# Reading a Strand and a Helix: What a Small Binder Needs on an ACT Domain

This site poses a mixed chemical problem. Part of it is a strand whose backbone can pair with a strand from a partner. Beside that lie helices lined with small side chains, and at the far end sits a patch that mixes aromatic, aliphatic and polar groups. A binder has to satisfy all three at once. The target is an ACT domain-containing protein from bacteria, and the binder is a minibinder of 86 residues.

The structures and outcomes here are all computed; no experiment has tested any of them.

Target sequence: MPTTTQLVITEQSKPGVLARVATVLGAAGVNIKAFSAAEGMSTAKIRKGTLRFVVADLECARVALKAAKIPFREEPALLLSLDNKPGALSEVAQHLKEAKINITSGYYTPSRQGGKAVVILTVSNTKKAMDILQEESLDVF

Starting binder: SRTVEITVVDANGEEKRYRFTVDTDNQAKDFAAIHDKVAELAEEYLDDDEKDFYLEMTYFADDGVFHVVVTVKGKIKLSFTVRFVS

This is the structural model for those sequences.
């Protein structure tokens, strides 16, 4: 059911941080189910970036990242399966707004047609959000 | 080895496609190679005076497609779609 744990890495942004983290996880045999990465590319300025990973084997990922001395934290997130139709995400956002739950970040698959979009949302109150979305009979897989 | 197709769309909406081979037995190393190749292409498309840019890449295994947006000074300059074709 529809909460997941994200591994979040907010180290100082340098070129290749995604590659380094992905290499560490890959060497440990950890499958990446989803990720979002925003990085500054250039030598002109050091830029802050955030990497978010959802993985199949969370404990293995923890061990690998700790062994590589890569600081990380864990955040709960909603994992949603929405109809890929206009207004589907807005309906979710409206329910959360009515419950005074903020959406603090999110990412999704923008290229799906006629099928289900998979969405990962970070919210201010994950447990309450999950309860509300289940009561509204929204697909949360 | 697997073949990857990169579709890039510039600010004018013009589209070009590239193919390259990733040659690892490891999903995460393939992802790193894809990221590096996209960043390399972005630098080739951007003007010499666009020294700083952000690259945002997202991926879902159930979809199997990488989506990339490149911004310079808060404006989108390039978008990429990357998928395995073999």
């Amino acid at each position: 059911m529809p909460t997941t744990t994200q591994l979040v890495i907010t180290e100082q942004s340098k070129p290749g941080v995604l590659a380094r983290v992905a290499t560490v996880l890959g060497a440990a045999g950890v499958n990446i189910k989803a990720f979002s990465a925003a990085e500054g590319m250039s030598t002109a300025k050091i830029r802050k970036g955030t990497l978010r990973f959802v993985v199949a084997d969370l404990e293995c990922a923890r061990v690998a990242l700790k062994a590589a001395k890569i600081p990380f934290r864990e955040e709960p997130a909603l994992l949603l399966s929405l109809d890929n139709k206009p207004g589907a995400l807005s309906e979710v956002a409206q329910h959360l707004k009515e419950a005074k739950i903020n959406i603090t970040s999110g990412y999704y698959t923008p290229s799906r047609q006629g099928g289900k979009a998979v969405v990962i949302l970070t919210v201010s109150n994950t447990k309450k959000a999950m309860d509300i979305l289940q009561e509204e009979s929204l697909d949360v897989f | 080895s697997r073949t990857v197709e990169i579709t890039v769309v510039d600010a004018n909406g013009e589209e070009k496609r590239y193919r390259f081979t990733v040659d690892t037995d490891n999903q995460a190393k393939d992802f790193a190679a894809i990221h590096d190749k996209v960043a390399e292409l972005a630098e080739e498309y951007l003007d010499d005076d666009e020294k700083d840019f952000y690259l945002e890449m997202t991926y879902f295994a159930d979809d199997g497609v990488f989506h990339v947006v490149v911004t310079v000074k808060g404006k989108i300059k390039l978008s990429f779609t990357v998928r395995f074709v073999s």

In the starting model, the binder's strand 3 runs along the target strand from K33 to M41, while its helix 1 lies over target residues such as L18, A19 and A22. This design is the first baseline.

## The strand's far end and the helix

What happens if the binder's F60, in strand 3, becomes polar through F60→N? The mutant is predicted to bind worse, and the baseline stays. F60 packs against the target's A34, Y107, Y108, T109, V118 and I120, whereas N60 keeps only T109. A small, polar side chain probably cannot replace the broad nonpolar surface of phenylalanine here.

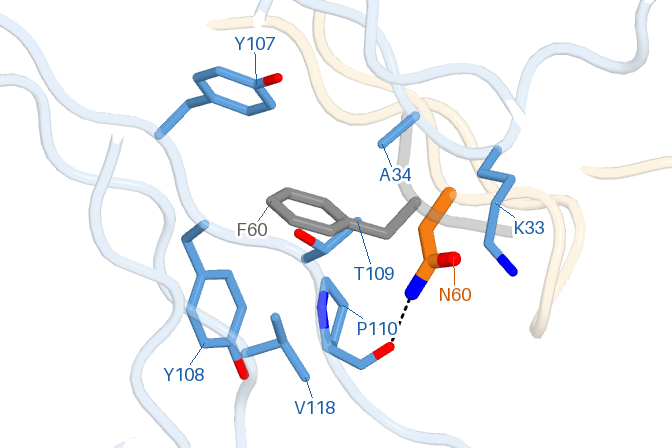
Close-up of F60→N, with the old side chain gray, the new one orange and target residues including A34, Y107, Y108 and V118 blue. Dashes in these pictures mark polar contacts in a single prediction; the discussion ignores those that don't recur across predictions.

Can helix 1 do with less side chain, as in A28→G? This mutant is more likely to bind, by the model, and becomes the new baseline. A28 packs on the target's A22; G28 only grazes A22 and T23, while the neighboring K29 now packs on T23. The contacts alone don't account for the gain, though the smaller residue may relieve a tight fit.

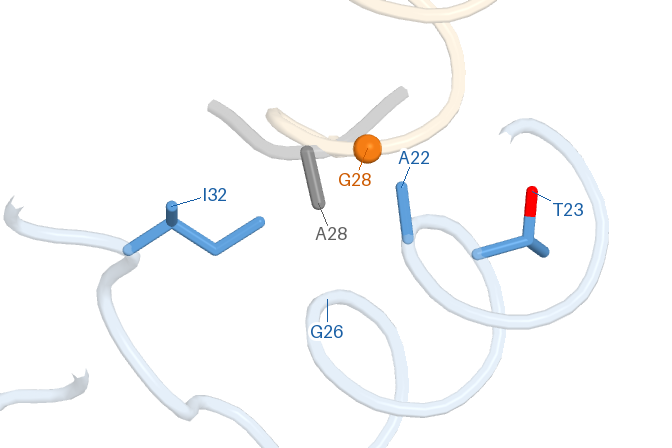
Close-up of A28→G beside the target's A22, T23, G26 and I32.

How does strand 3 take three replacements together, Y54→T/L55→F/T58→I? Predicted affinity is essentially unchanged, so the baseline stays. T54 loses the hydrogen bond that Y54 makes to the target's R47 and touches E39 and G40 only lightly. F55 keeps its backbone pairing with E39, and I58 still packs on S36 and Y107. The preserved pairing may help offset what T54 gives up.

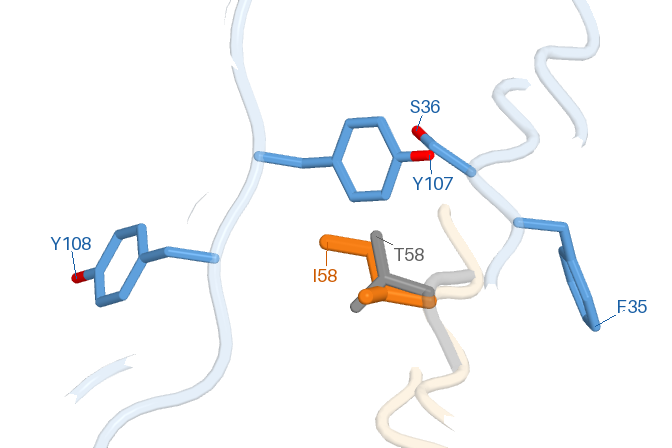
Close-up of T58→I, with the target's F35, S36, Y107 and Y108.

Does a larger aromatic ring help in helix 1, through H35→Y? The model sees no real difference, and the baseline is kept. Both side chains pack on the target's L18 and hydrogen-bond to E39; Y35 also reaches M41. Tyrosine, like histidine, is aromatic and can form hydrogen bonds, which fits the even result.

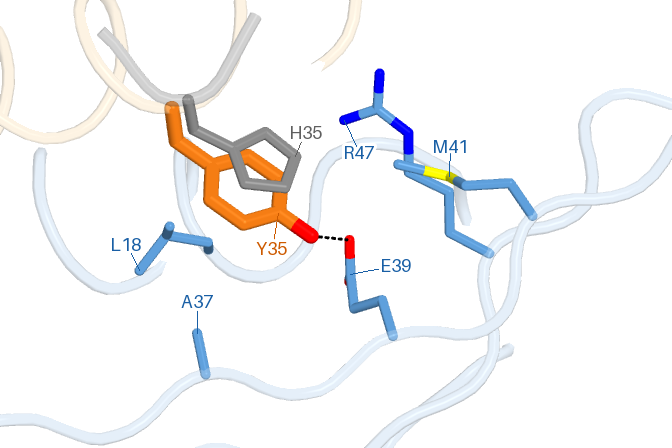
Close-up of H35→Y, with the target's L18, A37, E39, M41 and R47.

What if bulk goes in at three places, with G28→I/H35→W/F60→W? The result is a large predicted loss, and the baseline stays. Yet contacts grow: I28 packs on the target's A22 and I32, W35 spreads over L18, A37, A38 and E39, and W60 keeps every partner of F60. The contacts therefore don't explain the drop. Crowding is a possible cause, but the trio cannot show which replacement is to blame.

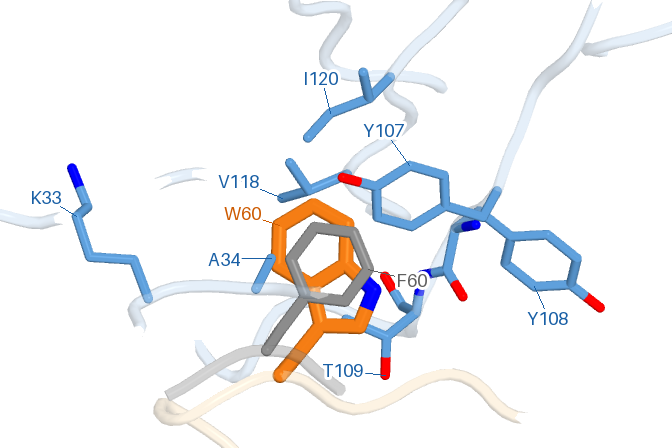
Close-up of F60→W among target residues including A34, Y107, Y108, V118 and I120.

## The loops and the paired strand

Can the loop before helix 1, strand 3 and the loop after it change together, as N26→W/L55→P/D62→S? This mutant is predicted to bind much worse, leaving the baseline in place. In the baseline, N26 packs on the target's G26, L55 pairs through its backbone with E39, and D62 lightly touches R112. The model finds no reliable placement for the mutant, so its new contacts can't be read. Proline is a likely contributor, since its backbone nitrogen has no hydrogen to offer a paired strand.

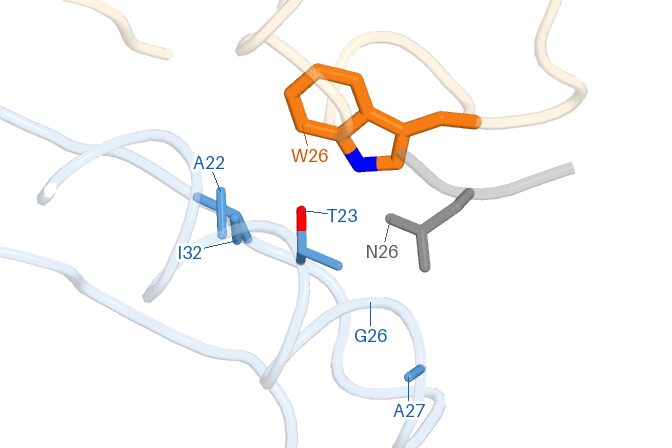
Close-up of N26→W, laid onto the earlier design's pose, with the target's A22, T23, G26, A27 and I32.

Would reshaping the strand's nonpolar side chains work, with L55→I/M57→F/F60→Y? Predicted affinity decreases sharply, and the baseline remains. I55 and F57 both keep their backbone pairing, with E39 and A37 of the target, and F57 still packs on F35. Y60, however, holds only A34, T109 and V118, losing Y107, Y108 and I120. That smaller footprint may matter, although the three replacements are not separated.

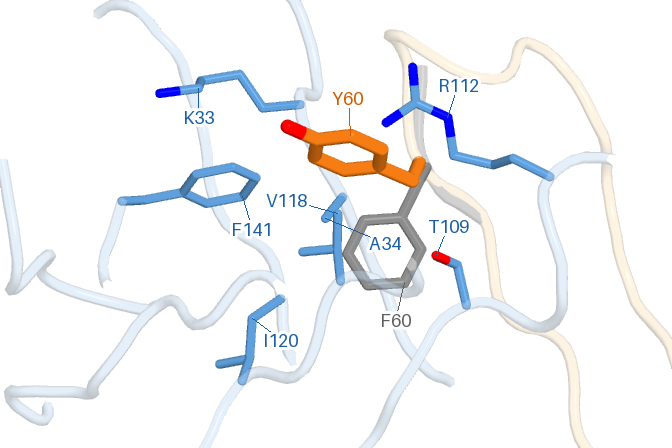
Close-up of F60→Y, with target residues including A34, T109, V118 and I120.

What follows from Y54→R/Y59→S/F66→L, spread over strands 3 and 4? The mutant is far less likely to bind, by the model, and the baseline holds. R54 loses the hydrogen bond to the target's R47 and lightly touches A38, E39 and G40. S59 and L66 still reach F35, but helix 1 loses contacts with I32, including the hydrogen bond from Q27 to its backbone. Losing aromatic surface beside F35 may contribute.

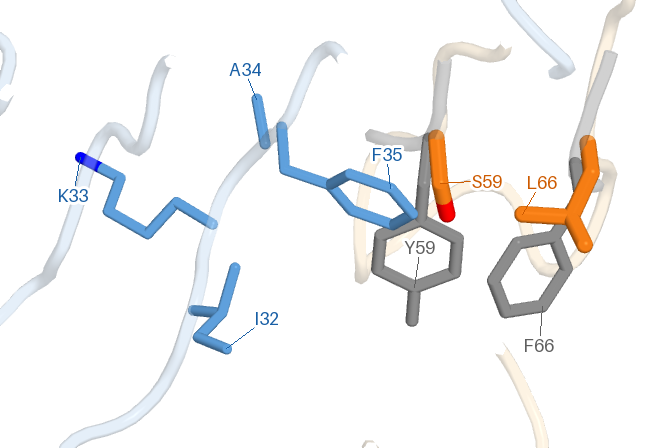
Close-up of Y59→S and F66→L, with the target's I32, K33, A34 and F35.

Does the hydroxyl on the binder's Y59 matter, if Y59→F removes it alone? There is no meaningful predicted change, and the baseline stays. Both residues pack on the target's F35 and pair with its backbone. The ring is retained, so the hydroxyl appears dispensable.

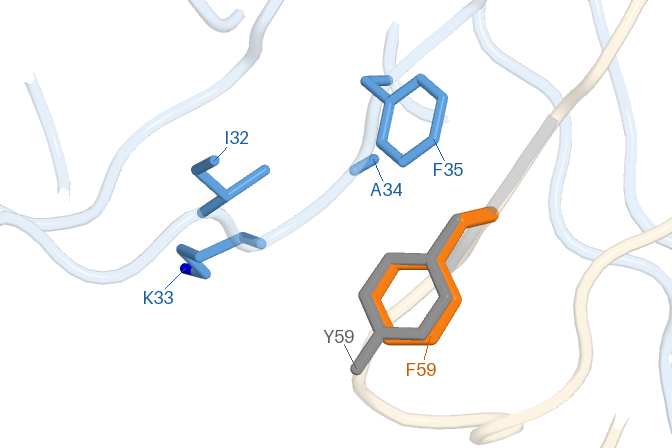
Close-up of Y59→F, with the target's I32, K33, A34 and F35.

## Helix, strand and the T109 corner

What if helix 1 and strand 3 change at once, through Q27→I/F31→K/F53→L? The outcome is a predicted loss, and the baseline is not replaced. I27 has no steady target contact, where Q27 hydrogen-bonds to the backbone of I32. K31 keeps F35 but loses I32, and H35 loses its hydrogen bond to E39. L53 still pairs with M41 and packs on it. A charged lysine in place of phenylalanine probably suits these nonpolar neighbors poorly, though the blame is shared.

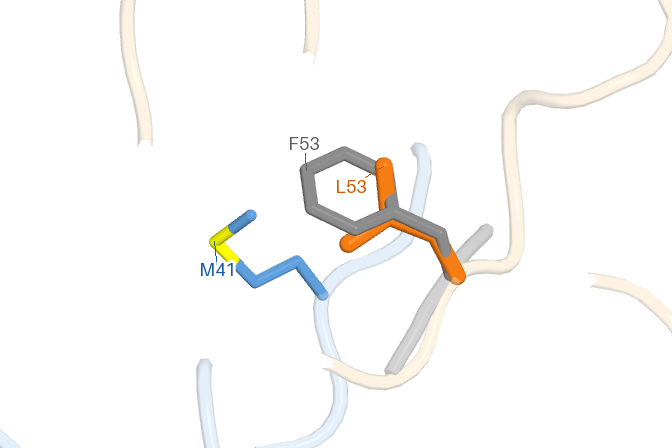
Close-up of F53→L beside the target's M41, with the old binder laid onto the new pose.

Is a longer acid better in the loop after strand 3, through D63→E? Predicted affinity stays level, and so does the baseline. Both acids hydrogen-bond to the target's T109. E63 packs on T109 instead of R112, while the binder's R83 now sits near R112 with like charge. Keeping the same charge and the same hydrogen bond fits the even result.

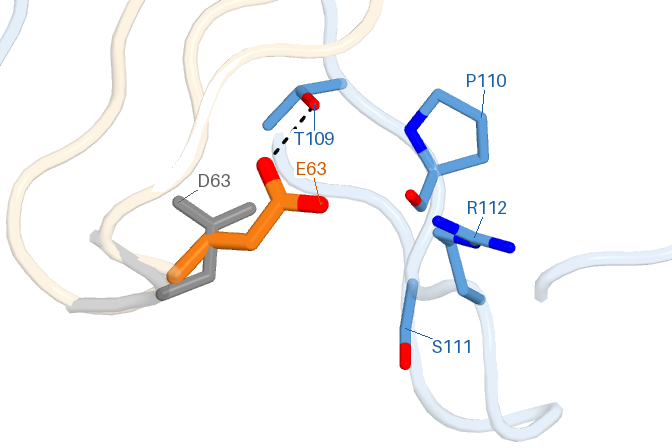
Close-up of D63→E, with the target's T109, P110, S111 and R112.

Can the helix, strand 3 and strand 4 accept F31→I/F53→H/H67→R together? This mutant is predicted to bind better, and all three replacements carry forward into the new baseline. I31 gives up the target's I32 but packs on L18, A22 and F35. H53 keeps F53's pairing and packing with M41, and R67 adds a hydrogen bond to T109 while still packing on P110. Isoleucine's nonpolar side chain suits its new neighbors, but the gain belongs to the trio.

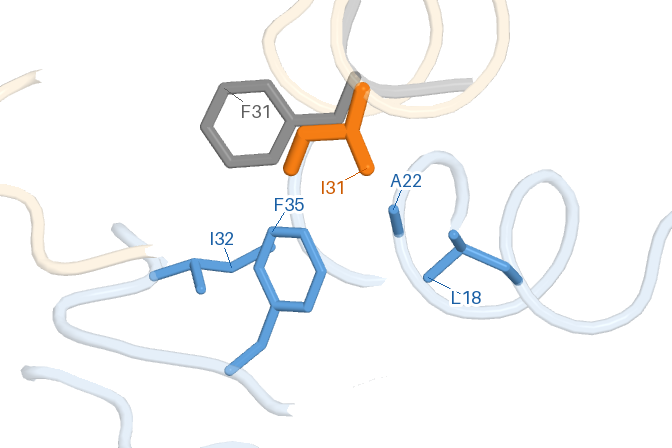
Close-up of F31→I, with the target's L18, A22, I32 and F35.

## The charged rim

Do swapped basic residues and a returning ring, K29→R/K51→R/H53→F, shift anything? The prediction barely moves, and the baseline stands. R29 grazes the target's T23 as K29 does, R51 lightly touches M41, S42 and T43, and F53 pairs with M41 just as H53 does. Positive charge is conserved at both basic positions, which may be why little changes.

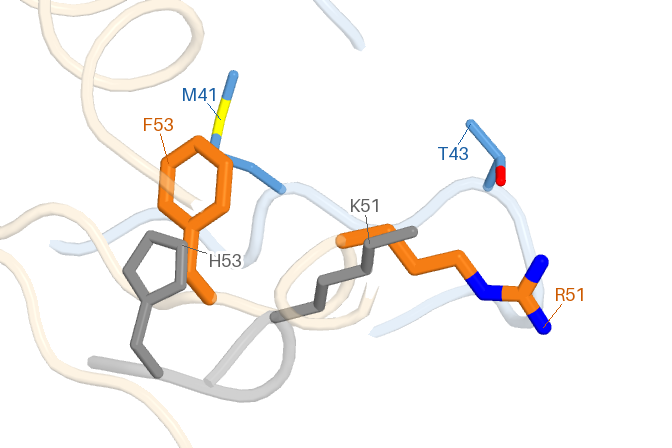
Close-up of H53→F and K51→R, with the target's M41 and T43.

And K51→R alone, in the loop before strand 3? It is again a predicted tie, with no change of baseline. K51 packs on the target's T43; R51 makes only light contact with M41, S42 and T43, and the binder's R67 stops packing on P110. The shared positive charge may be what counts here.

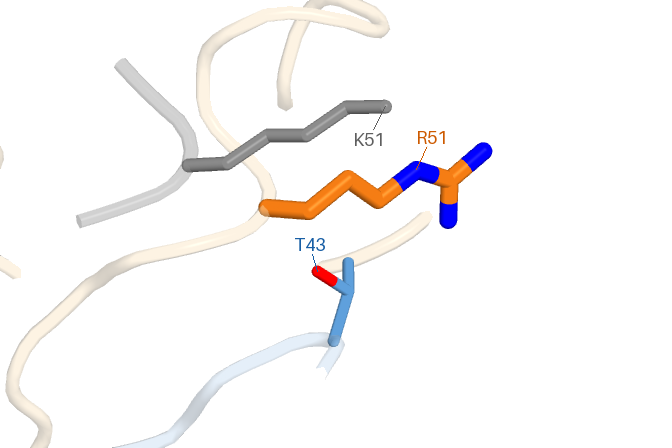
Close-up of K51→R beside the target's T43.

Does the loop need its acid at all, or will D63→T do? The model again rates the two about equally, so D63 stays. T63 packs on the target's T109 rather than hydrogen-bonding to it, and R67 loses its own hydrogen bond there, while K29 gains packing on T23. The small, polar threonine seems to fit as well as the acid.

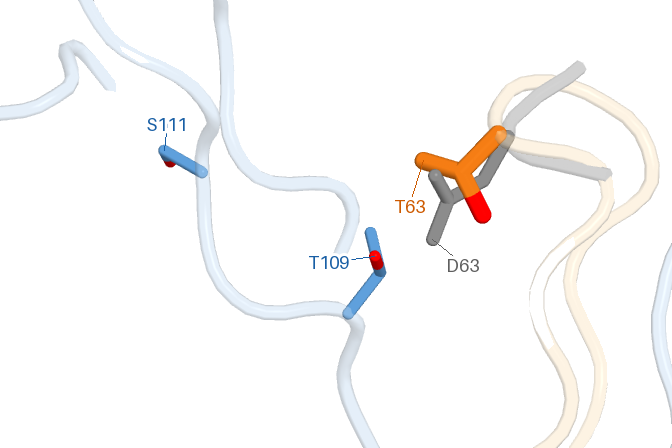
Close-up of D63→T, with the target's T109 and S111.

Can larger or greasier side chains serve in K29→Y/A32→V/H53→I? This mutant is less likely to bind, by the model, and the baseline is unchanged. Y29 has no steady target contact, V32 still packs on A19, and I53 still pairs with M41. Elsewhere, Q27 loses its contacts with I32, and D52 loses its hydrogen bond to the backbone of T43. Those lost polar contacts fit the result, but no single replacement can be blamed.

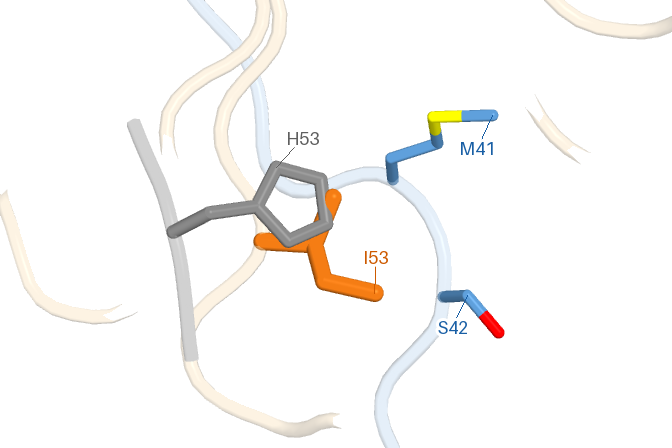
Close-up of H53→I, with the target's M41 and S42.

The last baseline is therefore the overall best: the start with A28→G/F31→I/F53→H/H67→R. It is predicted to bind far better than the starting design.

Final design: SRTVEITVVDANGEEKRYRFTVDTDNQGKDIAAIHDKVAELAEEYLDDDEKDHYLEMTYFADDGVFRVVVTVKGKIKLSFTVRFVS

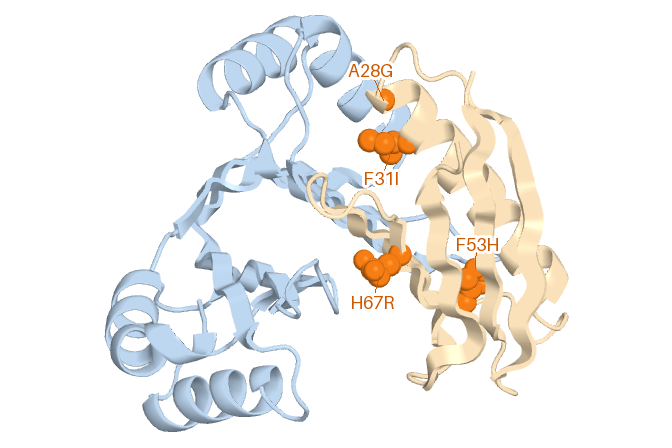
The whole final complex, with the target pale blue, the binder pale orange, and the side chains that differ from the start shown as orange spheres.

## What this target wants from a binder

The predictions favor a strand that pairs with the target from K33 to M41. Binder positions 53, 55, 57, 59 and 61 carry that pairing. Proline at 55 is best avoided, although it was tried only in a losing group. An aromatic residue suits 59, with or without a hydroxyl. At 53, histidine and phenylalanine look interchangeable, while leucine and isoleucine appear only in losing groups.

Position 60 wants phenylalanine, facing A34, Y107, Y108, V118 and I120. Asparagine alone costs predicted affinity; tyrosine and tryptophan appear only in losing groups.

On the helix, the predictions favor glycine at 28, a nonpolar residue at 31, and histidine or tyrosine at 35. Lysine at 31, and added bulk at 28 and 35, look risky, though each was tried only in company. Glutamine at 27 is worth keeping for its hydrogen bond to I32's backbone.

The rim is more forgiving. Position 51 accepts lysine or arginine, and 63 accepts aspartate, glutamate or threonine. Arginine at 67 comes with a winning group, so its own share remains uncertain.